Editing a minibinder against ribonuclease VapC

The target is ribonuclease VapC from Actinomycetota: MRVLVDTSVWSLALRRKHDVESQAVKLLTEYIESGEQVFVIGIILQEILSGVTSIKLFNQLIDHLAAFPIIDLYENDFIEAARLRNTCKKQGIQIGTIDALIAAVCIKHDLPLLSLDEAFKAIANFLPLQLISADS

The starting binder is: MSEEEKRILESLRKRMEELKKSSISNEIYVELKFFYIRLIILLREGEGGEKSIELFKKFAKIESEKDLDELYEEYRKLRKNQ

Computed backbone of the complex, before any changes:
């Protein structure tokens, strides 16, 4: 199974103290343990690292995240993300530039998305974005 | 996955739960969690050589930041030699 996991899930998985273990974090852990392909893209990597102020942890995260395949992006990927964002706007759905890029990449590569961001549910209602259910 | 690899994975998982409840700092815990994830990937990729097995056993015995730092350096050397 191939899956793209966004920053919302990664950030939660890295926190120590949460009252209830998120289903999304359980799924990420299960995918890693079962040998499923967990993908990221460069902007997701940038978001994860941008939240880290310790230089030691920053450098270690680079080494550890290098274990996950990165989908390379080219000019057309950014154009299609912009097109997707404009299409959403015409439908009355406001999404950020990063969410539009993630959605466009997932659609292009026929990749299921694991995310806690509610914005993707709205996109999936009218575009062929596959979402992994993590509502619990 | 072999029975030995399943036993190793279970041991690592148990150790992570112990460390989650320990007095180690949050920064060290996050570092350990990433290292745990990396070790699982190493096990799954068939990097089950003697050095890889030694890393798994040492992770199960981590009790201090010094132990973790030493183990991380061993991991980095193993990764560079791949």
């Amino acid at each position: 199974m191939r899956v793209l996991v966004d920053t919302s899930v990664w950030s939660l998985a890295l926190r120590r103290k949460h009252d209830v273990e998120s289903q999304a974090v359980k799924l990420l852990t299960e995918y890693i343990e079962s040998g499923e392909q967990v993908f990221v893209i460069g902007i997701i990597l940038q978001e994860i690292l941008s939240g880290v102020t310790s230089i030691k942890l920053f450098n270690q995260l680079i080494d550890h995240l290098a274990a996950f395949p990165i989908i390379d992006l080219y000019e057309n990927d950014f154009i299609e993300a912009a097109r997707l964002r404009n299409t959403c706007k015409k439908q009355g759905i406001q999404i950020g530039t990063i969410d539009a890029l993630i959605a466009a990449v997932c659609i292009k590569h026929d990749l299921p998305l694991l995310s806690l961001d509610e914005a993707f549910k709205a996109i999936a209602n009218f575009l062929p974005l596959q979402l992994i259910s993590a509502d619990s | 996955m072999s029975e030995e690899e399943k036993r190793i994975l279970e041991s690592l998982r148990k150790r992570m739960e112990e460390l989650k409840k320990s007095s180690i700092s949050n920064e060290i815990y996050v570092e350990l969690k990433f290292f745990y994830i990396r070790l699982i990937i190493l096990l799954r990729e068939g990097e089950g050589g003697e050095k890889s097995i030694e890393l798994f056993k040492k992770f199960a015995k981590i009790e201090s930041e010094k132990d973790l730092d030493e183990l991380y350096e061993e991991y980095r050397k193993l990764r560079k030699n791949q």

All structures and outcomes here are a model's predictions, and none is a laboratory measurement.

What does K33S, in the binder's second helix, do?

Prediction: Binding is weaker. The edit trades a long, positive side chain for a small polar one. Neither the start nor the variant has a reliable placement on the target, so contacts cannot explain the loss. The start remains the baseline, the design to beat.

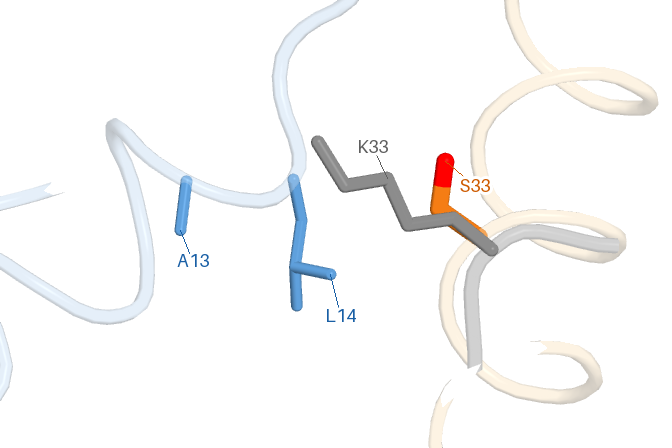
K33S near target Ala13 and Leu14, with the old side chain gray, the new one orange and target residues blue. Dashes in these pictures mark polar contacts in a single prediction; the text goes by what most predictions agree on, which may be fewer bonds.

How does L9R, in the first helix, compare?

Prediction: Binding is about the same. A hydrophobic residue becomes charged, but the binder's placement stays uncertain and the edit is not kept.

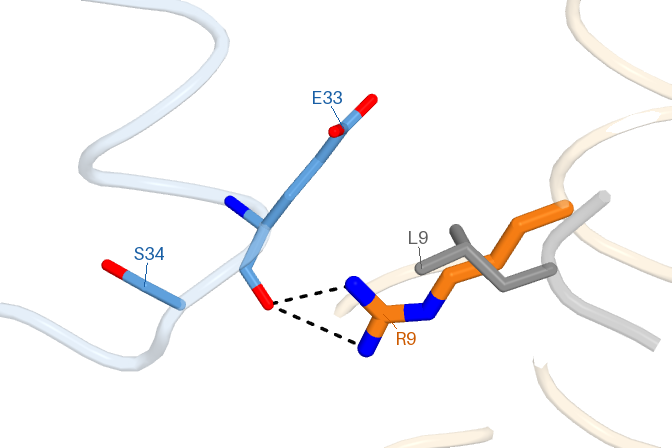
L9R with target Glu33 and Ser34.

What follows from F34E in the second helix?

Prediction: The variant comes out behind and is dropped. Burying a carboxylate where an aromatic ring sat would be costly, though without a dependable pose that is only a possible reason.

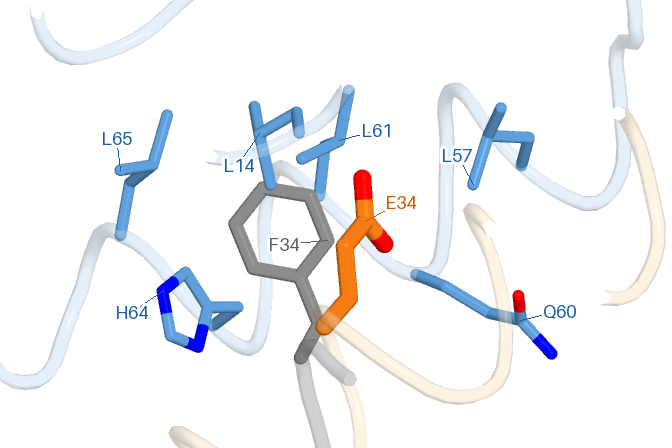
F34E with target Leu14, Leu57, Leu61, His64 and Leu65.

And what about F34L?

Prediction: Binding is essentially unchanged, and Phe34 stays. The pose is still unresolved, but the two variants together suggest that this position tolerates a hydrophobic residue better than an acid.

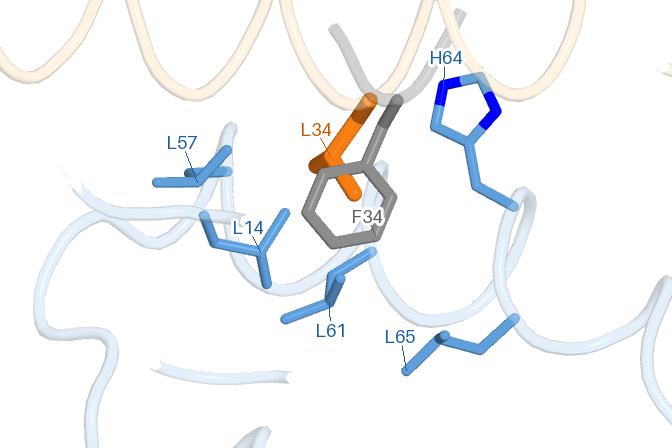
F34L with target Leu14, Leu57, Leu61, His64 and Leu65.

What is the effect of K21N in the first helix?

Prediction: The variant is level with the baseline. Replacing the positive charge with a shorter, neutral amide leaves the docking uncertain, and the edit is set aside.

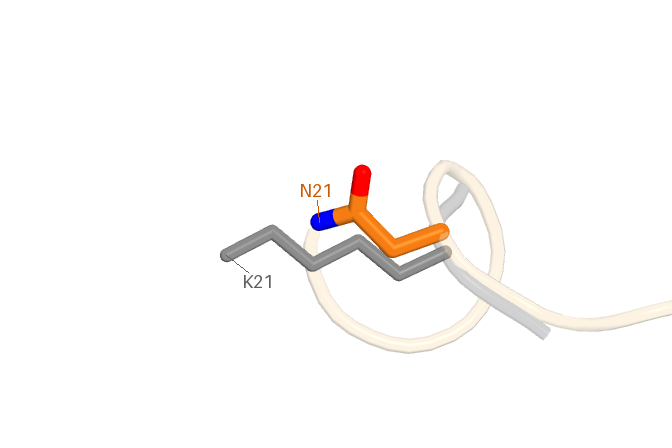
K21N, with no target residue close enough to be drawn.

How do R13D in the first helix and Y72K in the fourth fare together?

Prediction: The pair weakens binding, and neither edit is kept. One reverses a charge and the other swaps a ring for a positive chain. No trustworthy pose emerges, and their effects cannot be separated.

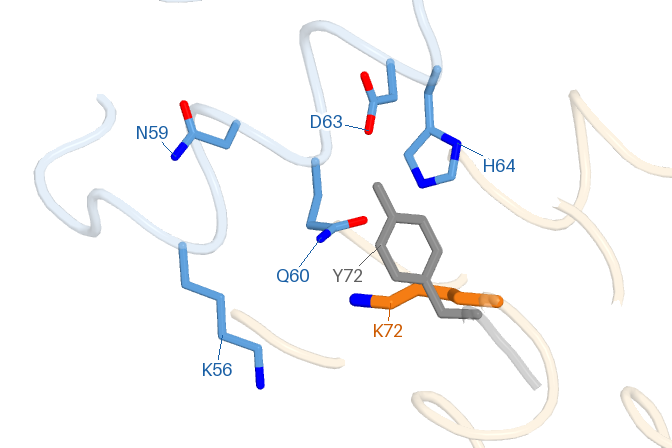
Y72K with target Lys56, Asn59, Gln60, Asp63 and His64.

What happens with E31R in the second helix and L68H in the fourth?

Prediction: Binding is much stronger, and the binder now takes a defined position. Its Arg31 lies against target Lys56, Leu57 and Gln60 and hydrogen-bonds to Gln60, with backbone bonding involved too. Binder His68 also hydrogen-bonds to Gln60.

Arginine offers a long stem for packing and a tip rich in hydrogen-bond donors, while histidine has polar atoms that leucine lacks. Both plausibly suit the amide of Gln60, but neither edit can take the credit alone. The pair enters the baseline.

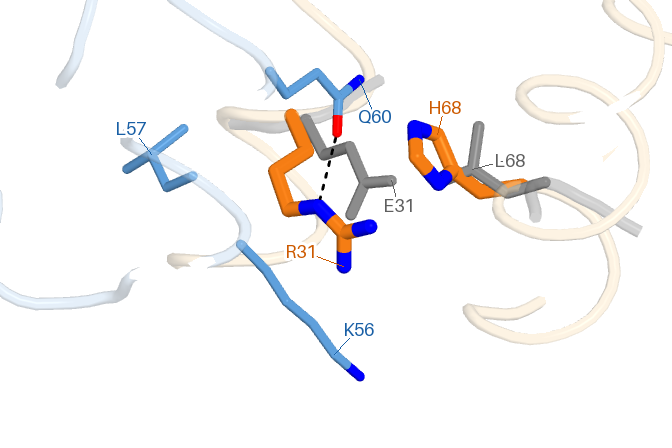
E31R and L68H with target Lys56, Leu57 and Gln60.

Where does R13K leave the design?

Prediction: Binding stays about the same. Binder Arg13 forms a salt bridge with target Glu33, and lysine preserves it while also packing against that residue. Elsewhere, binder Leu9 loses touch with target Glu33, and binder Glu65 loses its salt bridge to target Lys56. Either positive side chain appears to serve, and Arg13 stays.

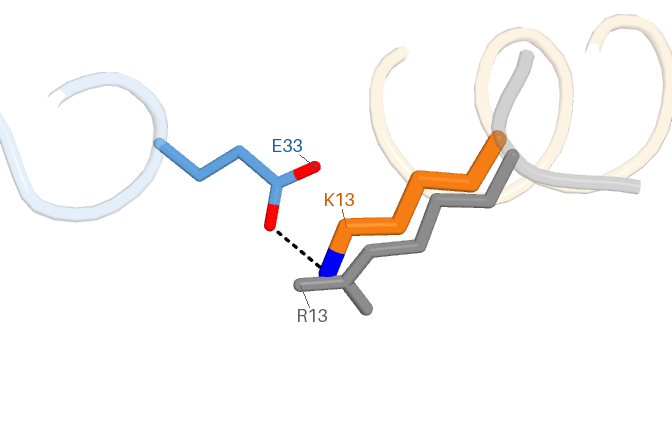
R13K with target Glu33.

What does N26D, in the second helix, change?

Prediction: The variant comes out ahead. Binder Asn26 rests against target Arg16 and hydrogen-bonds to it. Aspartate, almost identical in shape, keeps the packing and forms a salt bridge. Adding an opposite charge with little change in fit is the likely benefit, and Asp26 joins the baseline.

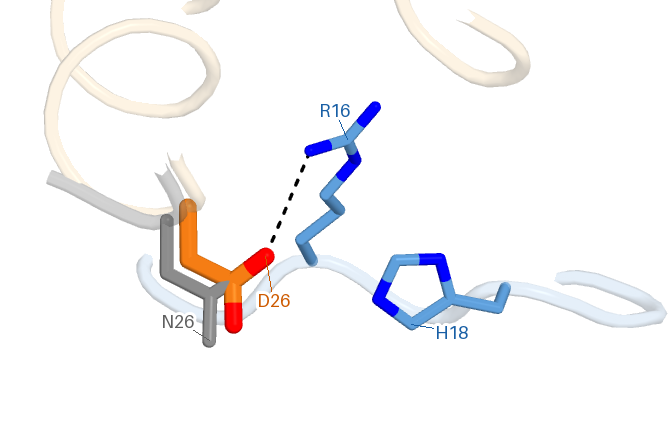
N26D with target Arg16 and His18.

How does R13Y turn out?

Prediction: Binding is weaker, so Arg13 is retained. The salt bridge to target Glu33 disappears, and neutral tyrosine finds no lasting partner. Binder Glu27 gains contact with target Ser54, but binder Phe34 and Ile37 lose their packing on target Leu65 and Phe68, respectively. The missing charge pair may loosen the fit beyond its own site.

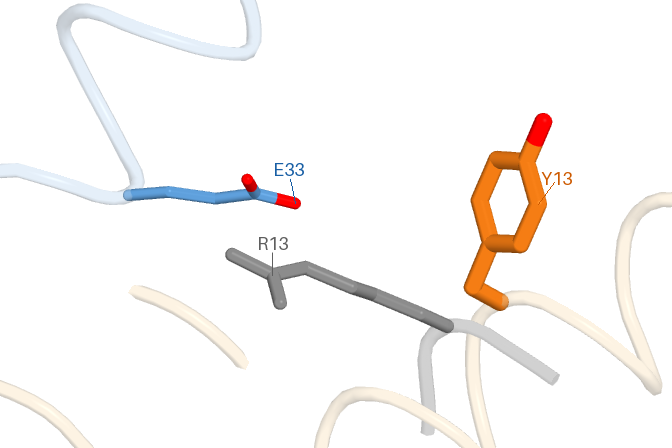
R13Y with target Glu33.

What comes of R44A in the second helix?

Prediction: This edit weakens binding and is discarded. Binder Arg44 hydrogen-bonds to the backbone of target Glu33 and Ser34 and lies against Ser34 and Gly35, where a target helix ends. Alanine only grazes Ile32, Glu33 and Gly35 and has no side-chain donor. That probably accounts for the loss, despite a new contact between binder Glu27 and target Ser54.

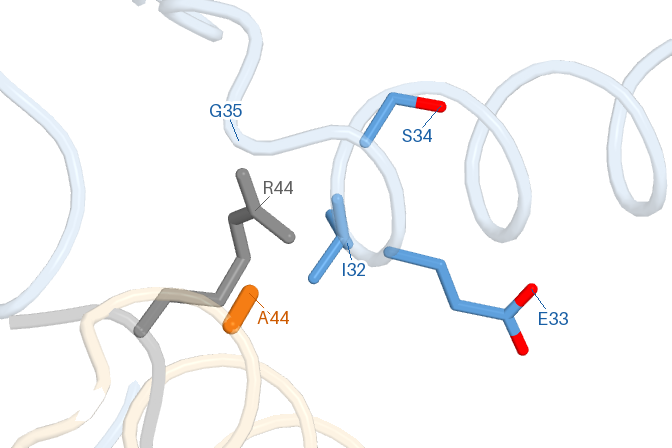
R44A with target Ile32, Glu33, Ser34 and Gly35.

What does R13V do to the interface?

Prediction: Binding is much weaker, and the baseline stands. Short, uncharged valine hardly reaches target Glu33, so the salt bridge goes. Also lost are binder Lys20's hydrogen bond to the backbone of target Lys17 and the backbone hydrogen bond between binder Arg31 and target Gln60. Binder Asp69 does gain a salt bridge to target Lys56.

The single edits at position 13 point to a need for positive charge. Valine's poor helix-forming tendency may add to its penalty.

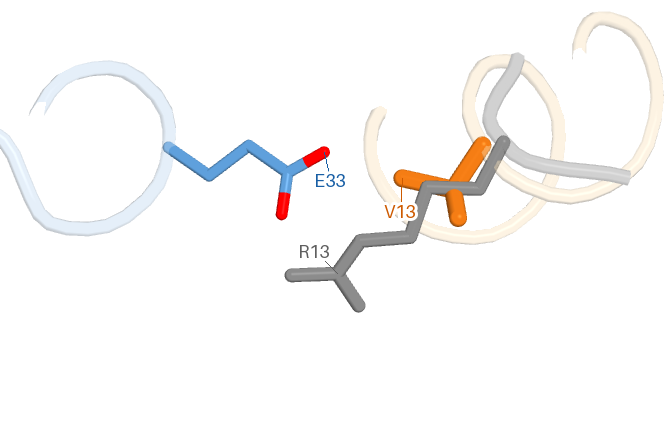
R13V with target Glu33.

How does R44H compare?

Prediction: It strengthens binding. Where arginine bonds to the backbone of target Glu33 and Ser34, histidine bonds to that of Glu33 and Gly35, and its packing extends to Glu33 as well as Ser34 and Gly35. The gain comes although binder Lys20 loses its backbone partner at target Lys17 and binder Ile41 leaves target Ile32.

Taken with the alanine variant, this suggests that the site rewards backbone hydrogen bonding, and that a compact ring fits it especially well. His44 is carried forward.

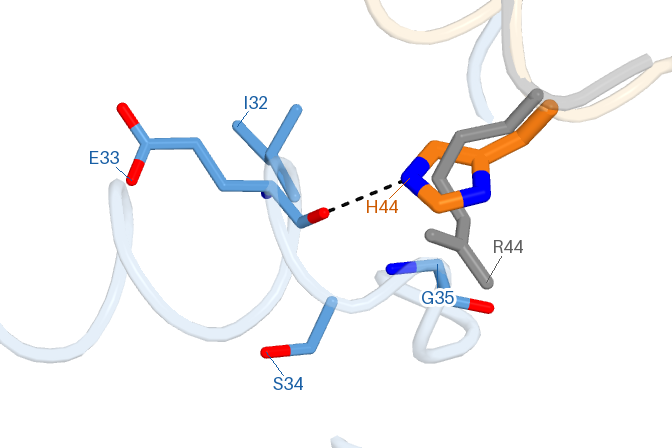
R44H with target Ile32, Glu33, Ser34 and Gly35.

What is the result of H68Y?

Prediction: The variant falls far behind, and His68 stays. Tyrosine keeps a hydrogen bond to target Gln60 and even adds packing against it, so the contacts do not explain the drop. The larger ring may be harder to accommodate, but that is conjecture.

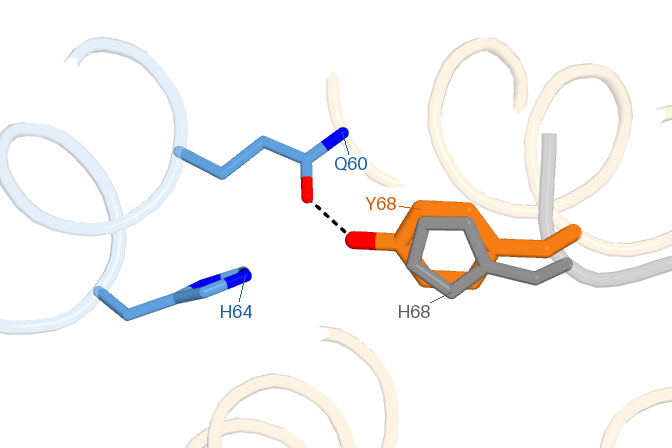
H68Y with target Gln60 and His64.

What happens with K33L?

Prediction: Binding is weaker, and the edit is left out. Binder Lys33 hydrogen-bonds to the backbone of target Ala13, which leucine merely brushes. Binder Phe34 gains contact with target His64 but loses Ala13, and binder Val30 loses target Arg15. Since serine also fell behind, albeit in an uncertain pose, the position seems to need both reach and a polar tip.

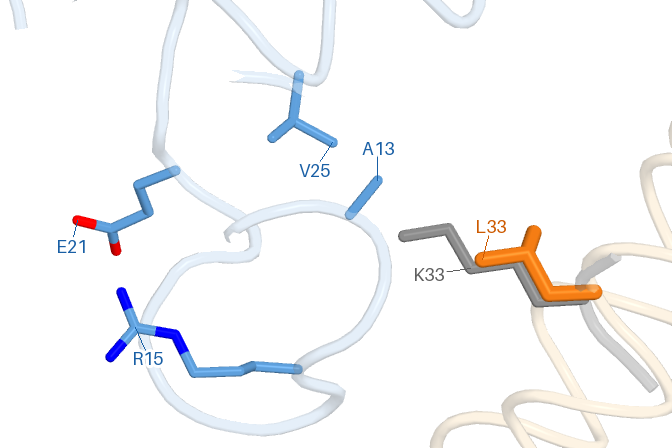
K33L with target Ala13, Arg15, Glu21 and Val25.

How does I37F, in the second helix, fare?

Prediction: Binding is stronger, and the edit is kept. Binder Ile37 packs against target Ile32 and Phe68, whereas phenylalanine covers Thr29 and Ile32. Neighboring binder Tyr36 now leans on target Glu33. Salt bridges from binder Lys20 to target Glu21 and from binder Glu65 to target Lys56 are lost, but so is an unfavorable closeness between the positive charges of binder Arg31 and target Lys56.

The broad ring may suit this helix face better, though the accompanying shifts could contribute.

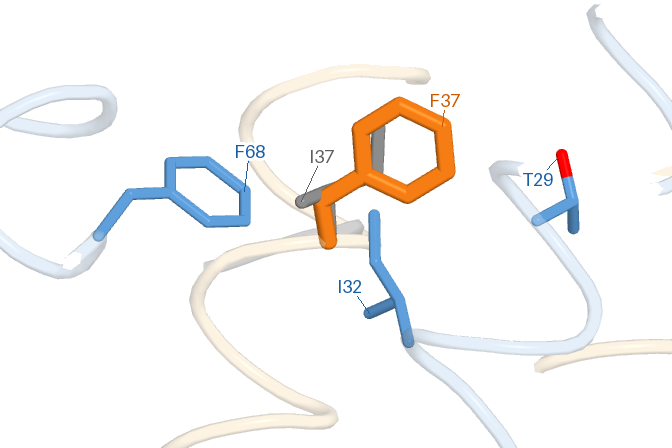
I37F with target Thr29, Ile32 and Phe68.

The best design overall carries N26D, E31R, I37F, R44H and L68H. It has a confidently modelled interface and is predicted to bind much more strongly than the start.

Its sequence is: MSEEEKRILESLRKRMEELKKSSISDEIYVRLKFFYFRLIILLHEGEGGEKSIELFKKFAKIESEKDHDELYEEYRKLRKNQ

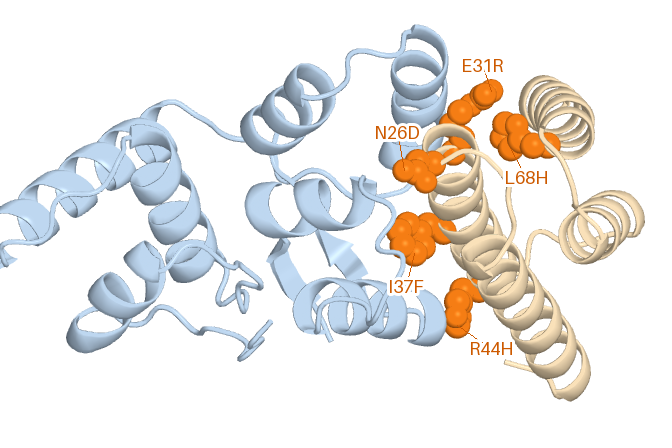
The final complex, with the target pale blue, the binder pale orange and side chains that differ from the start as orange spheres.

What does this target want from a binder?

The predictions favor a hydrophobic center along the binder's second helix. Binder Phe34 sits against target Trp10, Ala13, Leu14, Leu61 and Leu65, and binder Phe37 against target Thr29 and Ile32. The binder's Val30, Ile40 and Ile41 extend this surface, although they were never varied.

Around that center, the predictions favor matched polar partners: an acid at binder position 26 for target Arg16, and arginine or lysine at 13 for target Glu33. Binder Lys33 reaches the backbone of target Ala13 and pairs with Glu21, while histidine is the best residue tried at 44 for the backbone of target Glu33 and Gly35. Binder Arg31 and His68 are favored as a pair around target Gln60.

The predictions disfavor uncharged residues at binder position 13, serine or leucine at 33, alanine at 44 and, more tentatively, an acid at 34. They also disfavor tyrosine at 68, where added contact comes with much weaker predicted binding.